# Mutating a nanobody against the chaperone TorD

The nanobody in this run covered a mostly helical surface of the chaperone protein TorD, where aromatic and aliphatic side chains lay among charged ones, many of them acidic. All structures and binding changes described here came from computational prediction, and none was measured at the bench.

TorD sequence: MMQELKILNEKRAEIYWWLSSLFFKELSEQDIARYHSAEVRTFLSGLADEQSLNREVKHLVEALNRLQNRQDAQLELAADFCDLFLKSDRDSALPYASVYTDKGLLNGKPAQQMRELLGAHGVKVEQNLNEPEDHLAIQLDFLAHLAISANQIEHSAQLSSALQAQSDFISQHLLTWLPAFAERCTQFDAFGLYSAAARLALAFIQQDKHCLDELFQETH

Starting nanobody: EVQLVESGGGLVQPGGSLRLSCAASGYSVSTLTVGWYRQAPGKGREFVAAIASDGSTNYADSVKGRFTISRDNSKNTVYLQMNSLRAEDTAVYYCAAVPRYGILRRYWGQGTQVTVSS

Predicted starting complex, target first:
Amino acid sequence: MMQELKILNEKRAEIYWWLSSLFFKELSEQDIARYHSAEVRTFLSGLADEQSLNREVKHLVEALNRLQNRQDAQLELAADFCDLFLKSDRDSALPYASVYTDKGLLNGKPAQQMRELLGAHGVKVEQNLNEPEDHLAIQLDFLAHLAISANQIEHSAQLSSALQAQSDFISQHLLTWLPAFAERCTQFDAFGLYSAAARLALAFIQQDKHCLDELFQETH
Amino acid sequence: EVQLVESGGGLVQPGGSLRLSCAASGYSVSTLTVGWYRQAPGKGREFVAAIASDGSTNYADSVKGRFTISRDNSKNTVYLQMNSLRAEDTAVYYCAAVPRYGILRRYWGQGTQVTVSS
């Protein structure tokens, strides 16, 4: 039923927006306080109900719990974010596809391909401050956009094509590098919040592709 | 895509009232932060009021006590009740929405004209 798919796509978009927010910039003190709220803890508990996501949500929640009642929580997370995602050294996990697929350099072929995709869909990113378009946060935001835009499609053939395009985007633009990214986060994130987030993103994306592929087969 | 459609603008006398509506489609308004902005001729857009997903509200100093923002989830709509209108409230009023977790995404309506004139 189309209503069930629309609800699924709204949930998918919310999760992709949330994951995007974790990788784009440091969490503020207000953001950290929000992660301790009943609203966000209920959201995380809901994600943990999925067996494929449960382990990584548990790791993320355990890392969040270690920040509670600490005066230095924001400073610790900001340092971790900077060391993992902003510094260009051997012990980082820069969140750009080109770094993992294009000889370790920014602005490679994946960035050009993302520019073409964003342009073809007429997508502007509100806070795109000269980041290469193959930044993980931009790719996740784009996927959220595709998910919610599918809810505007009334023709079944066009809807099936839009769902297949999302699965193709995952395989061609995310899964080409995300496993290596998550592995580097695991290796170099001593605190564990961002490594859990990276593994969760990978697990969710893999589950999402599987779901999309089943929906496509059902609509053929 | 979240689509926002404003309505309820018009011409009103000083001291009068208007209620603006921002109808959202494509996503639930209950998980959005929705705000109103206004732009007078030759000026930049300025913040007017916002309602967050948790229901908390925020107002610009220039409208406190005169304007009230509210949300009706059953109609997927946010309202701006504007009372005690003044000539300086004349502007195009825009609705904007930010998804609860979407820091790279902001959606805008096309605007509705409010004119306060004798």

Numbering is sequential along each chain and follows no antibody scheme. Most initial contacts came from the nanobody's CDR3, between Pro99 and Arg105, with others from Tyr27 in CDR1 and Glu1 in the framework. Each variant was built on and compared with the current lead, at first the starting design.

## 1. Ser28→His + Ile103→Gln

Ser28 in CDR1 only grazed TorD's Glu10, while Ile103 in CDR3 lay against the target's Ser21, Phe24 and Lys25. The variant ranked far worse and was dropped. It could not be placed reliably; a polar amide may have suited the Phe24 surface poorly, though the histidine could also have been responsible.

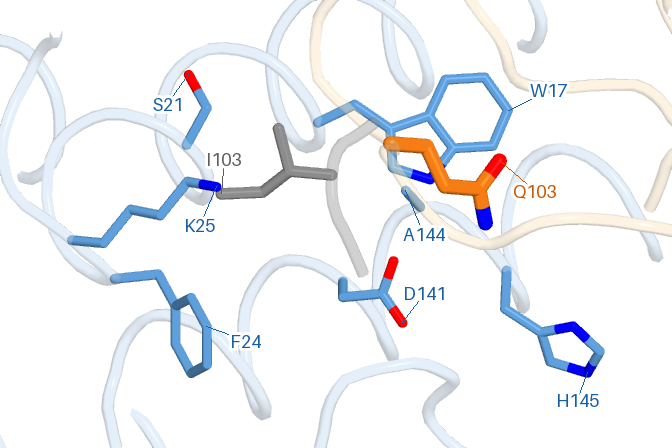
Ile103→Gln laid onto the earlier pose near TorD's Ser21, Phe24 and Lys25, with the old side chain gray, the new one orange and target residues blue. Only one of the repeated predictions is pictured each time, with dashes for its possible hydrogen bonds; the discussion ignores those that don't recur across predictions.

## 2. Tyr101→Gln + Arg105→Asp

In CDR3, Tyr101 nestled among TorD's Glu14, Trp17, Trp18, Arg34 and Phe43. Arg105 formed a salt bridge with the target's Asp141 and a hydrogen bond to its Lys124 backbone. The pair was predicted to weaken binding greatly, leaving no trustworthy pose. Losing the ring from an aromatic pocket and setting one carboxylate against another were both plausible causes.

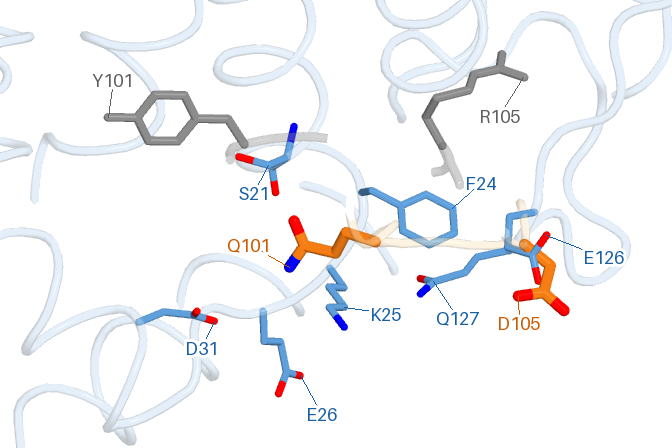
Tyr101→Gln + Arg105→Asp overlaid on the earlier pose, with TorD's Phe24, Lys25 and Glu126.

## 3. Tyr27→Phe + Arg105→Ile

Tyr27 rested on TorD's Glu10, Trp17 and Ile148, and Arg105 paired with its Asp141. This variant underperformed badly in silico, and its placement was uncertain. Phenylalanine removed only a hydroxyl, so the lost positive charge seemed the likelier cause.

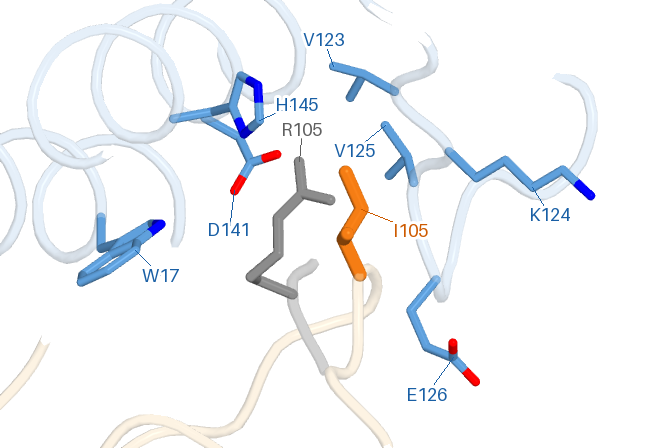
Arg105→Ile superimposed on the earlier pose beside TorD's Lys124 and Asp141.

## 4. Ile103→Val + Arg106→Glu

Ile103 contacted TorD's Ser21, Phe24 and Lys25, whereas Arg106, further along CDR3, had no steady partner. The variant ranked better and replaced the starting design as the current lead.

Val103 kept the target's Ser21 and Phe24 but gave up Lys25, and Glu106 sat near TorD's like-charged Glu126. Elsewhere, nanobody Ser53 gained a hydrogen bond to target Glu39, while nanobody Glu1 lost its backbone bond to target Ser149. These mixed changes did not clearly explain the gain.

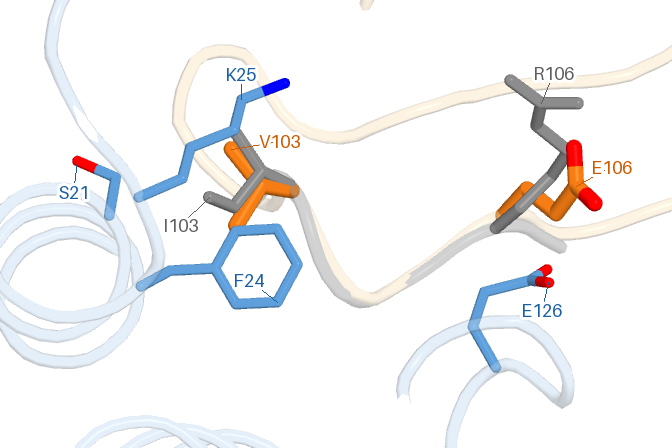
Ile103→Val + Arg106→Glu with TorD's Ser21, Phe24, Lys25 and Glu126.

## 5. Leu104→Phe + Arg105→Lys

Leu104 in CDR3 fitted against TorD's Phe24, Ala137, Ile138 and Asp141, the last also being Arg105's partner. The variant was predicted to bind far worse, and no convincing complex emerged. Although hydrophobicity and charge were conserved, the ring may have been too bulky, or lysine a poor substitute for arginine's broad guanidinium group.

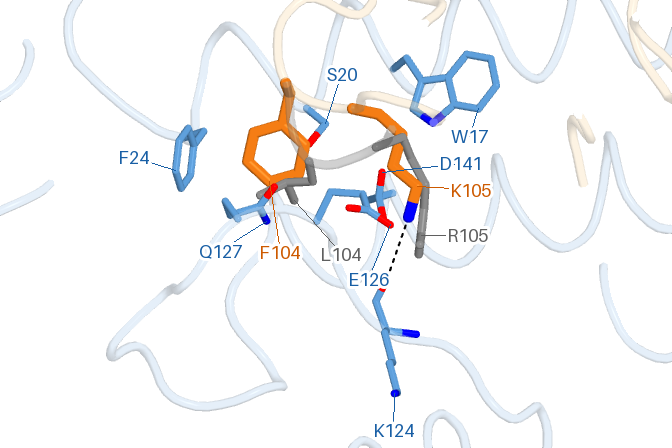
Leu104→Phe + Arg105→Lys with TorD's Trp17, Phe24 and Asp141.

## 6. Tyr27→Leu + Gly102→Asp

Tyr27 lay across TorD's Glu10, Trp17 and Ile148, and Gly102 in CDR3 brushed the same tryptophan. The pair ranked far worse, without a dependable pose. Leucine may have failed to replace the flat ring, or aspartate may have been costly to bury near an aromatic surface.

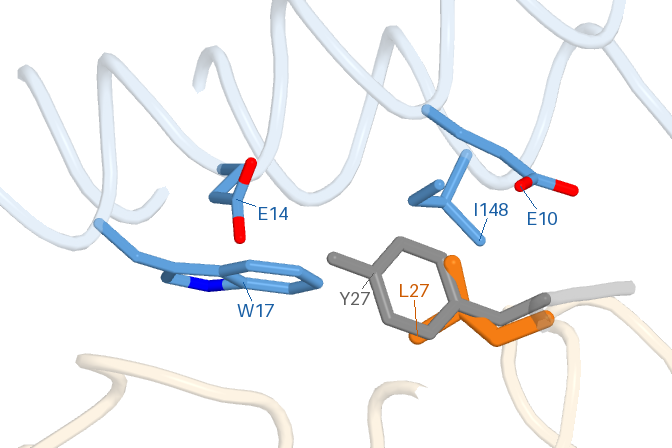
Tyr27→Leu among TorD's Glu10, Glu14, Trp17 and Ile148.

## 7. Arg100→Ile + Gly102→Phe

Arg100 in CDR3 made salt bridges to TorD's Glu14 and Glu39, plus a backbone hydrogen bond with its Arg34 despite their like charges. Gly102 lightly touched the target's Trp17. Predicted binding fell sharply, and the nanobody had no well-defined position. Isoleucine could not pair with either glutamate, a likely cost, though added bulk at 102 may have contributed.

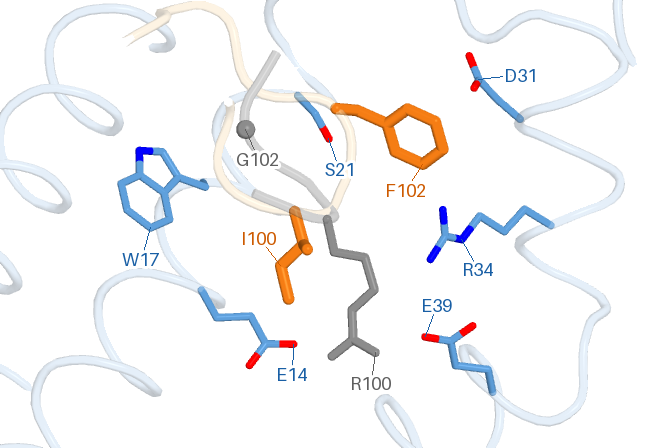
Arg100→Ile + Gly102→Phe with TorD's Glu14, Trp17, Arg34 and Glu39.

## 8. Tyr27→Asp + Arg100→Lys

Tyr27 covered TorD's Glu10, Trp17 and Ile148, while Arg100 spanned its Glu14 and Glu39. The variant ranked far below the current lead and gave no reliable geometry. Aspartate probably sacrificed packing while bringing negative charge toward Glu10, and lysine may have bridged the glutamates less well.

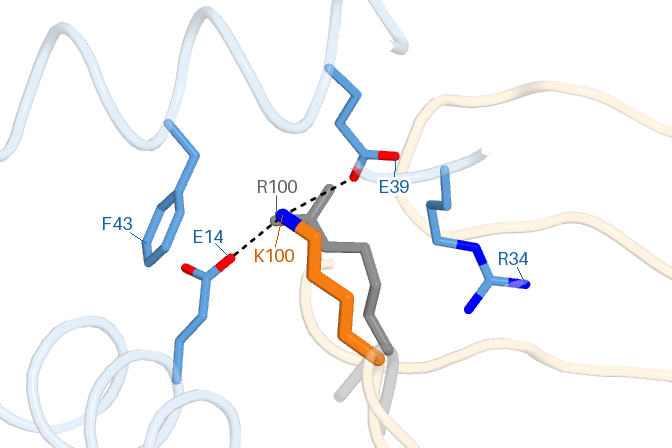
Arg100→Lys near TorD's Glu14, Arg34, Glu39 and Phe43.

## 9. Thr31→Asn + Ser53→Arg

Thr31 in CDR1 scarcely reached TorD's Glu14, and Ser53 in CDR2 hydrogen-bonded to its Glu39. The variant underperformed in silico and was set aside. Asn31 skimmed the target's Glu10, and Arg53 formed a salt bridge with Glu39. That ion pair may not have repaid the cost of desolvating and ordering a long side chain.

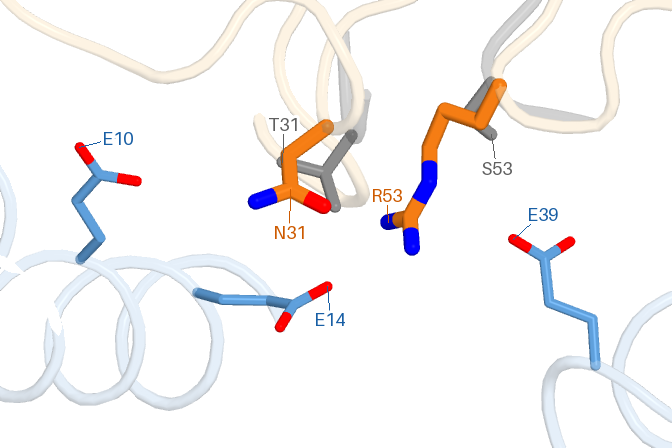
Thr31→Asn + Ser53→Arg with TorD's Glu10, Glu14 and Glu39.

## 10. Ser53→Thr + Tyr101→Phe

Ser53 bonded to TorD's Glu39, and Tyr101 occupied the pocket lined by its Glu14, Trp17, Trp18, Arg34 and Phe43. The mutations were predicted to strengthen binding, and both were carried forward.

Thr53 preserved the hydrogen bond. Phe101 stayed in the pocket, exchanging contact with the target's Arg34 for Val40. A ring without a hydroxyl may have suited this largely nonpolar site better, although threonine's share could not be separated.

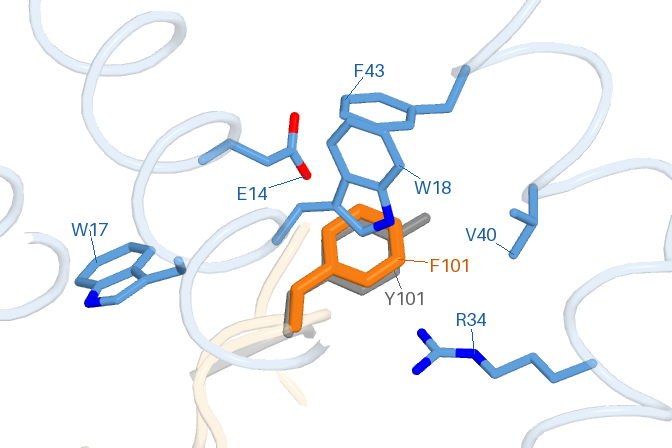
Tyr101→Phe among TorD's Trp17, Trp18, Arg34, Val40 and Phe43.

## 11. Ser28→Thr + Thr31→Gly

By now Ser28 made backbone and side-chain hydrogen bonds to TorD's Glu10, while Thr31 remained at the fringe of its Glu14. The variant outperformed the current lead in silico and took its place.

Thr28 kept the backbone bond and traded the other for packing against Glu10. Gly31 had no lasting contact, and nanobody Arg100 gained packing against target Phe43. The extra methyl group or a more flexible CDR1 may have helped the loops settle.

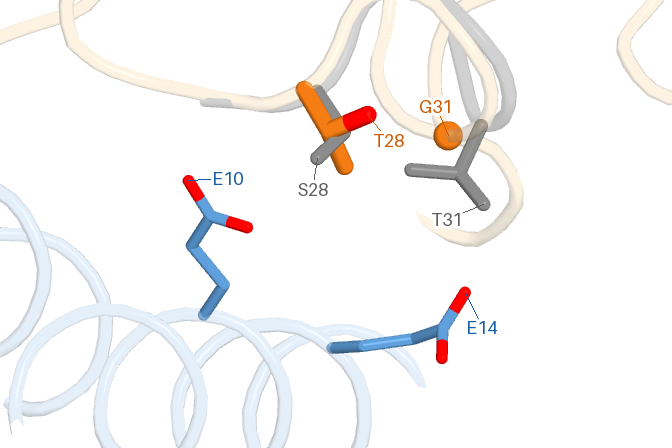
Ser28→Thr + Thr31→Gly beside TorD's Glu10 and Glu14.

## 12. Phe101→Glu + Arg105→Glu

Phe101 sat among TorD's Glu14, Trp17, Trp18, Val40 and Phe43, and Arg105 both leaned on and paired with its Asp141. The variant was predicted to bind much worse, with no credible pose. The new carboxylates probably met repulsion from Glu14 and Asp141, compounding the loss of the ring.

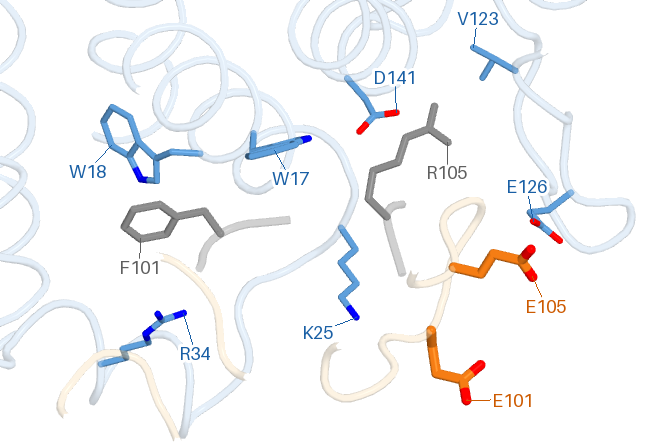
Phe101→Glu + Arg105→Glu laid onto the earlier pose, with TorD's Trp17, Trp18 and Asp141.

## 13. Gly26→Ala + Phe101→Tyr

Gly26 in CDR1 made glancing contact with TorD's Ile148 and Gln152, and Phe101 filled the aromatic pocket. The variant ranked worse and was not kept. Ala26 packed against Gln152, but Tyr101 lacked the contact with target Val40, and nanobody Arg100 lost its packing with target Phe43. This agreed with variant 10 in suggesting a preference for phenylalanine, though neither comparison isolated it.

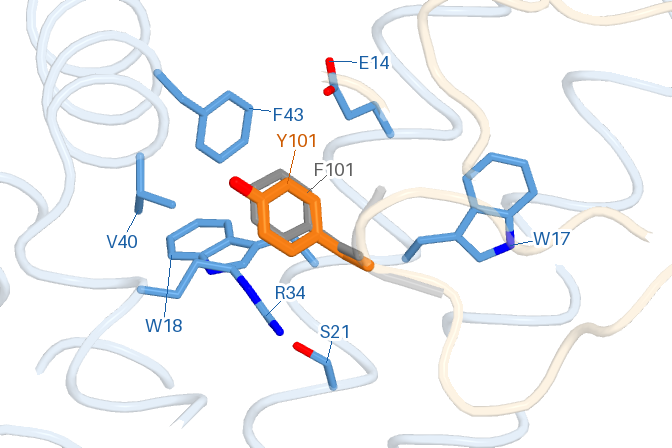
Phe101→Tyr with TorD's Trp17, Trp18, Val40 and Phe43.

## 14. Thr53→Lys + Gly102→Tyr

Thr53 hydrogen-bonded to TorD's Glu39, and Gly102 just reached its Trp17. The pair was predicted to weaken binding. Lys53 switched to a salt bridge with target Glu14, and Tyr102 lay against Trp17. Meanwhile, nanobody Thr28 traded packing for a hydrogen bond at target Glu10, and Arg105 lost its packing against target Asp141. The larger side chains may have gained contacts at the expense of the surrounding fit.

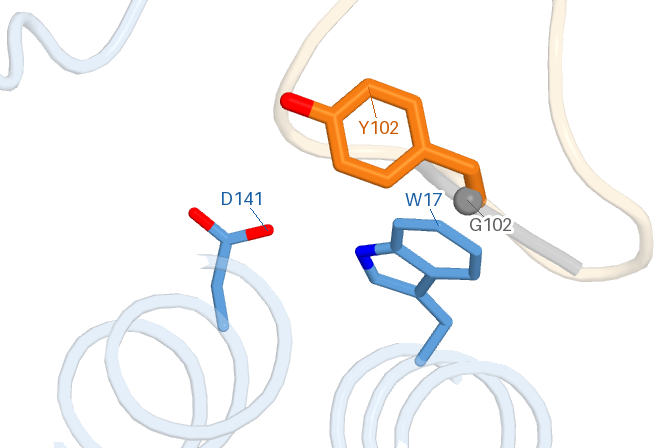
Gly102→Tyr with TorD's Trp17 and Asp141.

## 15. Leu104→Glu + Arg105→Lys

Leu104 contacted TorD's Phe24, Ile138 and Asp141, with Arg105 packed against and bridged to that aspartate. The variant ranked far worse. Glu104 still touched the target's Phe24 and paired with its Lys25, but no longer met Ile138 or Asp141. Lys105 retained the salt bridge without the packing. Ion pairs apparently could not make up for the lost close fit.

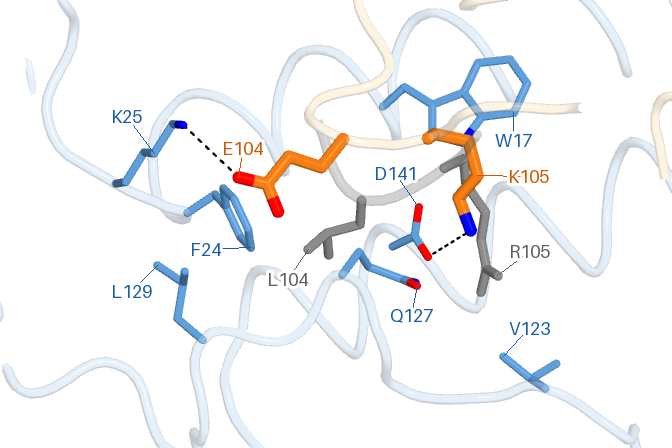
Leu104→Glu + Arg105→Lys with TorD's Phe24, Lys25 and Asp141.

## The final design and what TorD wants

Variant 11 was the best overall, carrying Ser28→Thr + Thr31→Gly + Ser53→Thr + Tyr101→Phe + Ile103→Val + Arg106→Glu. It ranked far better than the starting nanobody, and its interface was predicted with confidence.

Final nanobody: EVQLVESGGGLVQPGGSLRLSCAASGYTVSGLTVGWYRQAPGKGREFVAAIATDGSTNYADSVKGRFTISRDNSKNTVYLQMNSLRAEDTAVYYCAAVPRFGVLREYWGQGTQVTVSS

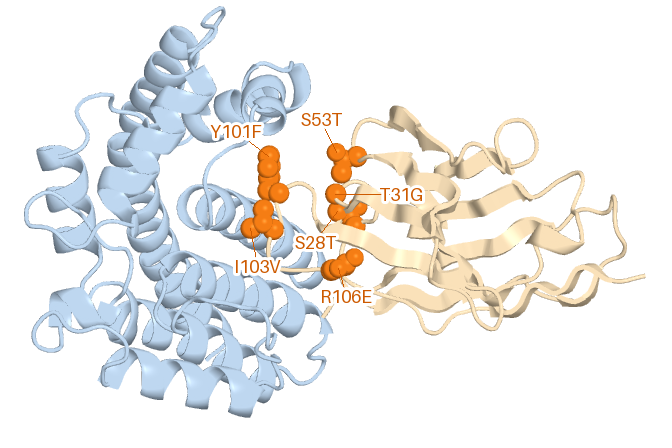
The final complex, with TorD pale blue, the nanobody pale orange and side chains that differ from the start as orange spheres.

Because mutations always came in pairs, preferences at single positions remained inferences. The predictions favored a hydrophobic CDR3 stretch flanked by arginines. The nanobody's Phe101 sat against TorD's Trp17, Trp18, Val40 and Phe43, while its aliphatic Val103 and Leu104 covered the target's Phe24. On either side, Arg100 paired with TorD's Glu14 and Glu39, and Arg105 with its Asp141. Outside CDR3, the predictions favored Tyr27 against the target's Trp17 and Ile148, and compact threonines at 28 and 53 for its Glu10 and Glu39.

Every variant that replaced the nanobody's Tyr27, Arg100, Leu104 or Arg105 ranked far worse, even when the substitution was conservative. The predictions also argued against strongly polar or acidic side chains at 101, 103 and 104, long basic ones at 53, and replacing Gly102. Overall, they favored keeping the existing packing and charge pairs over adding new salt bridges.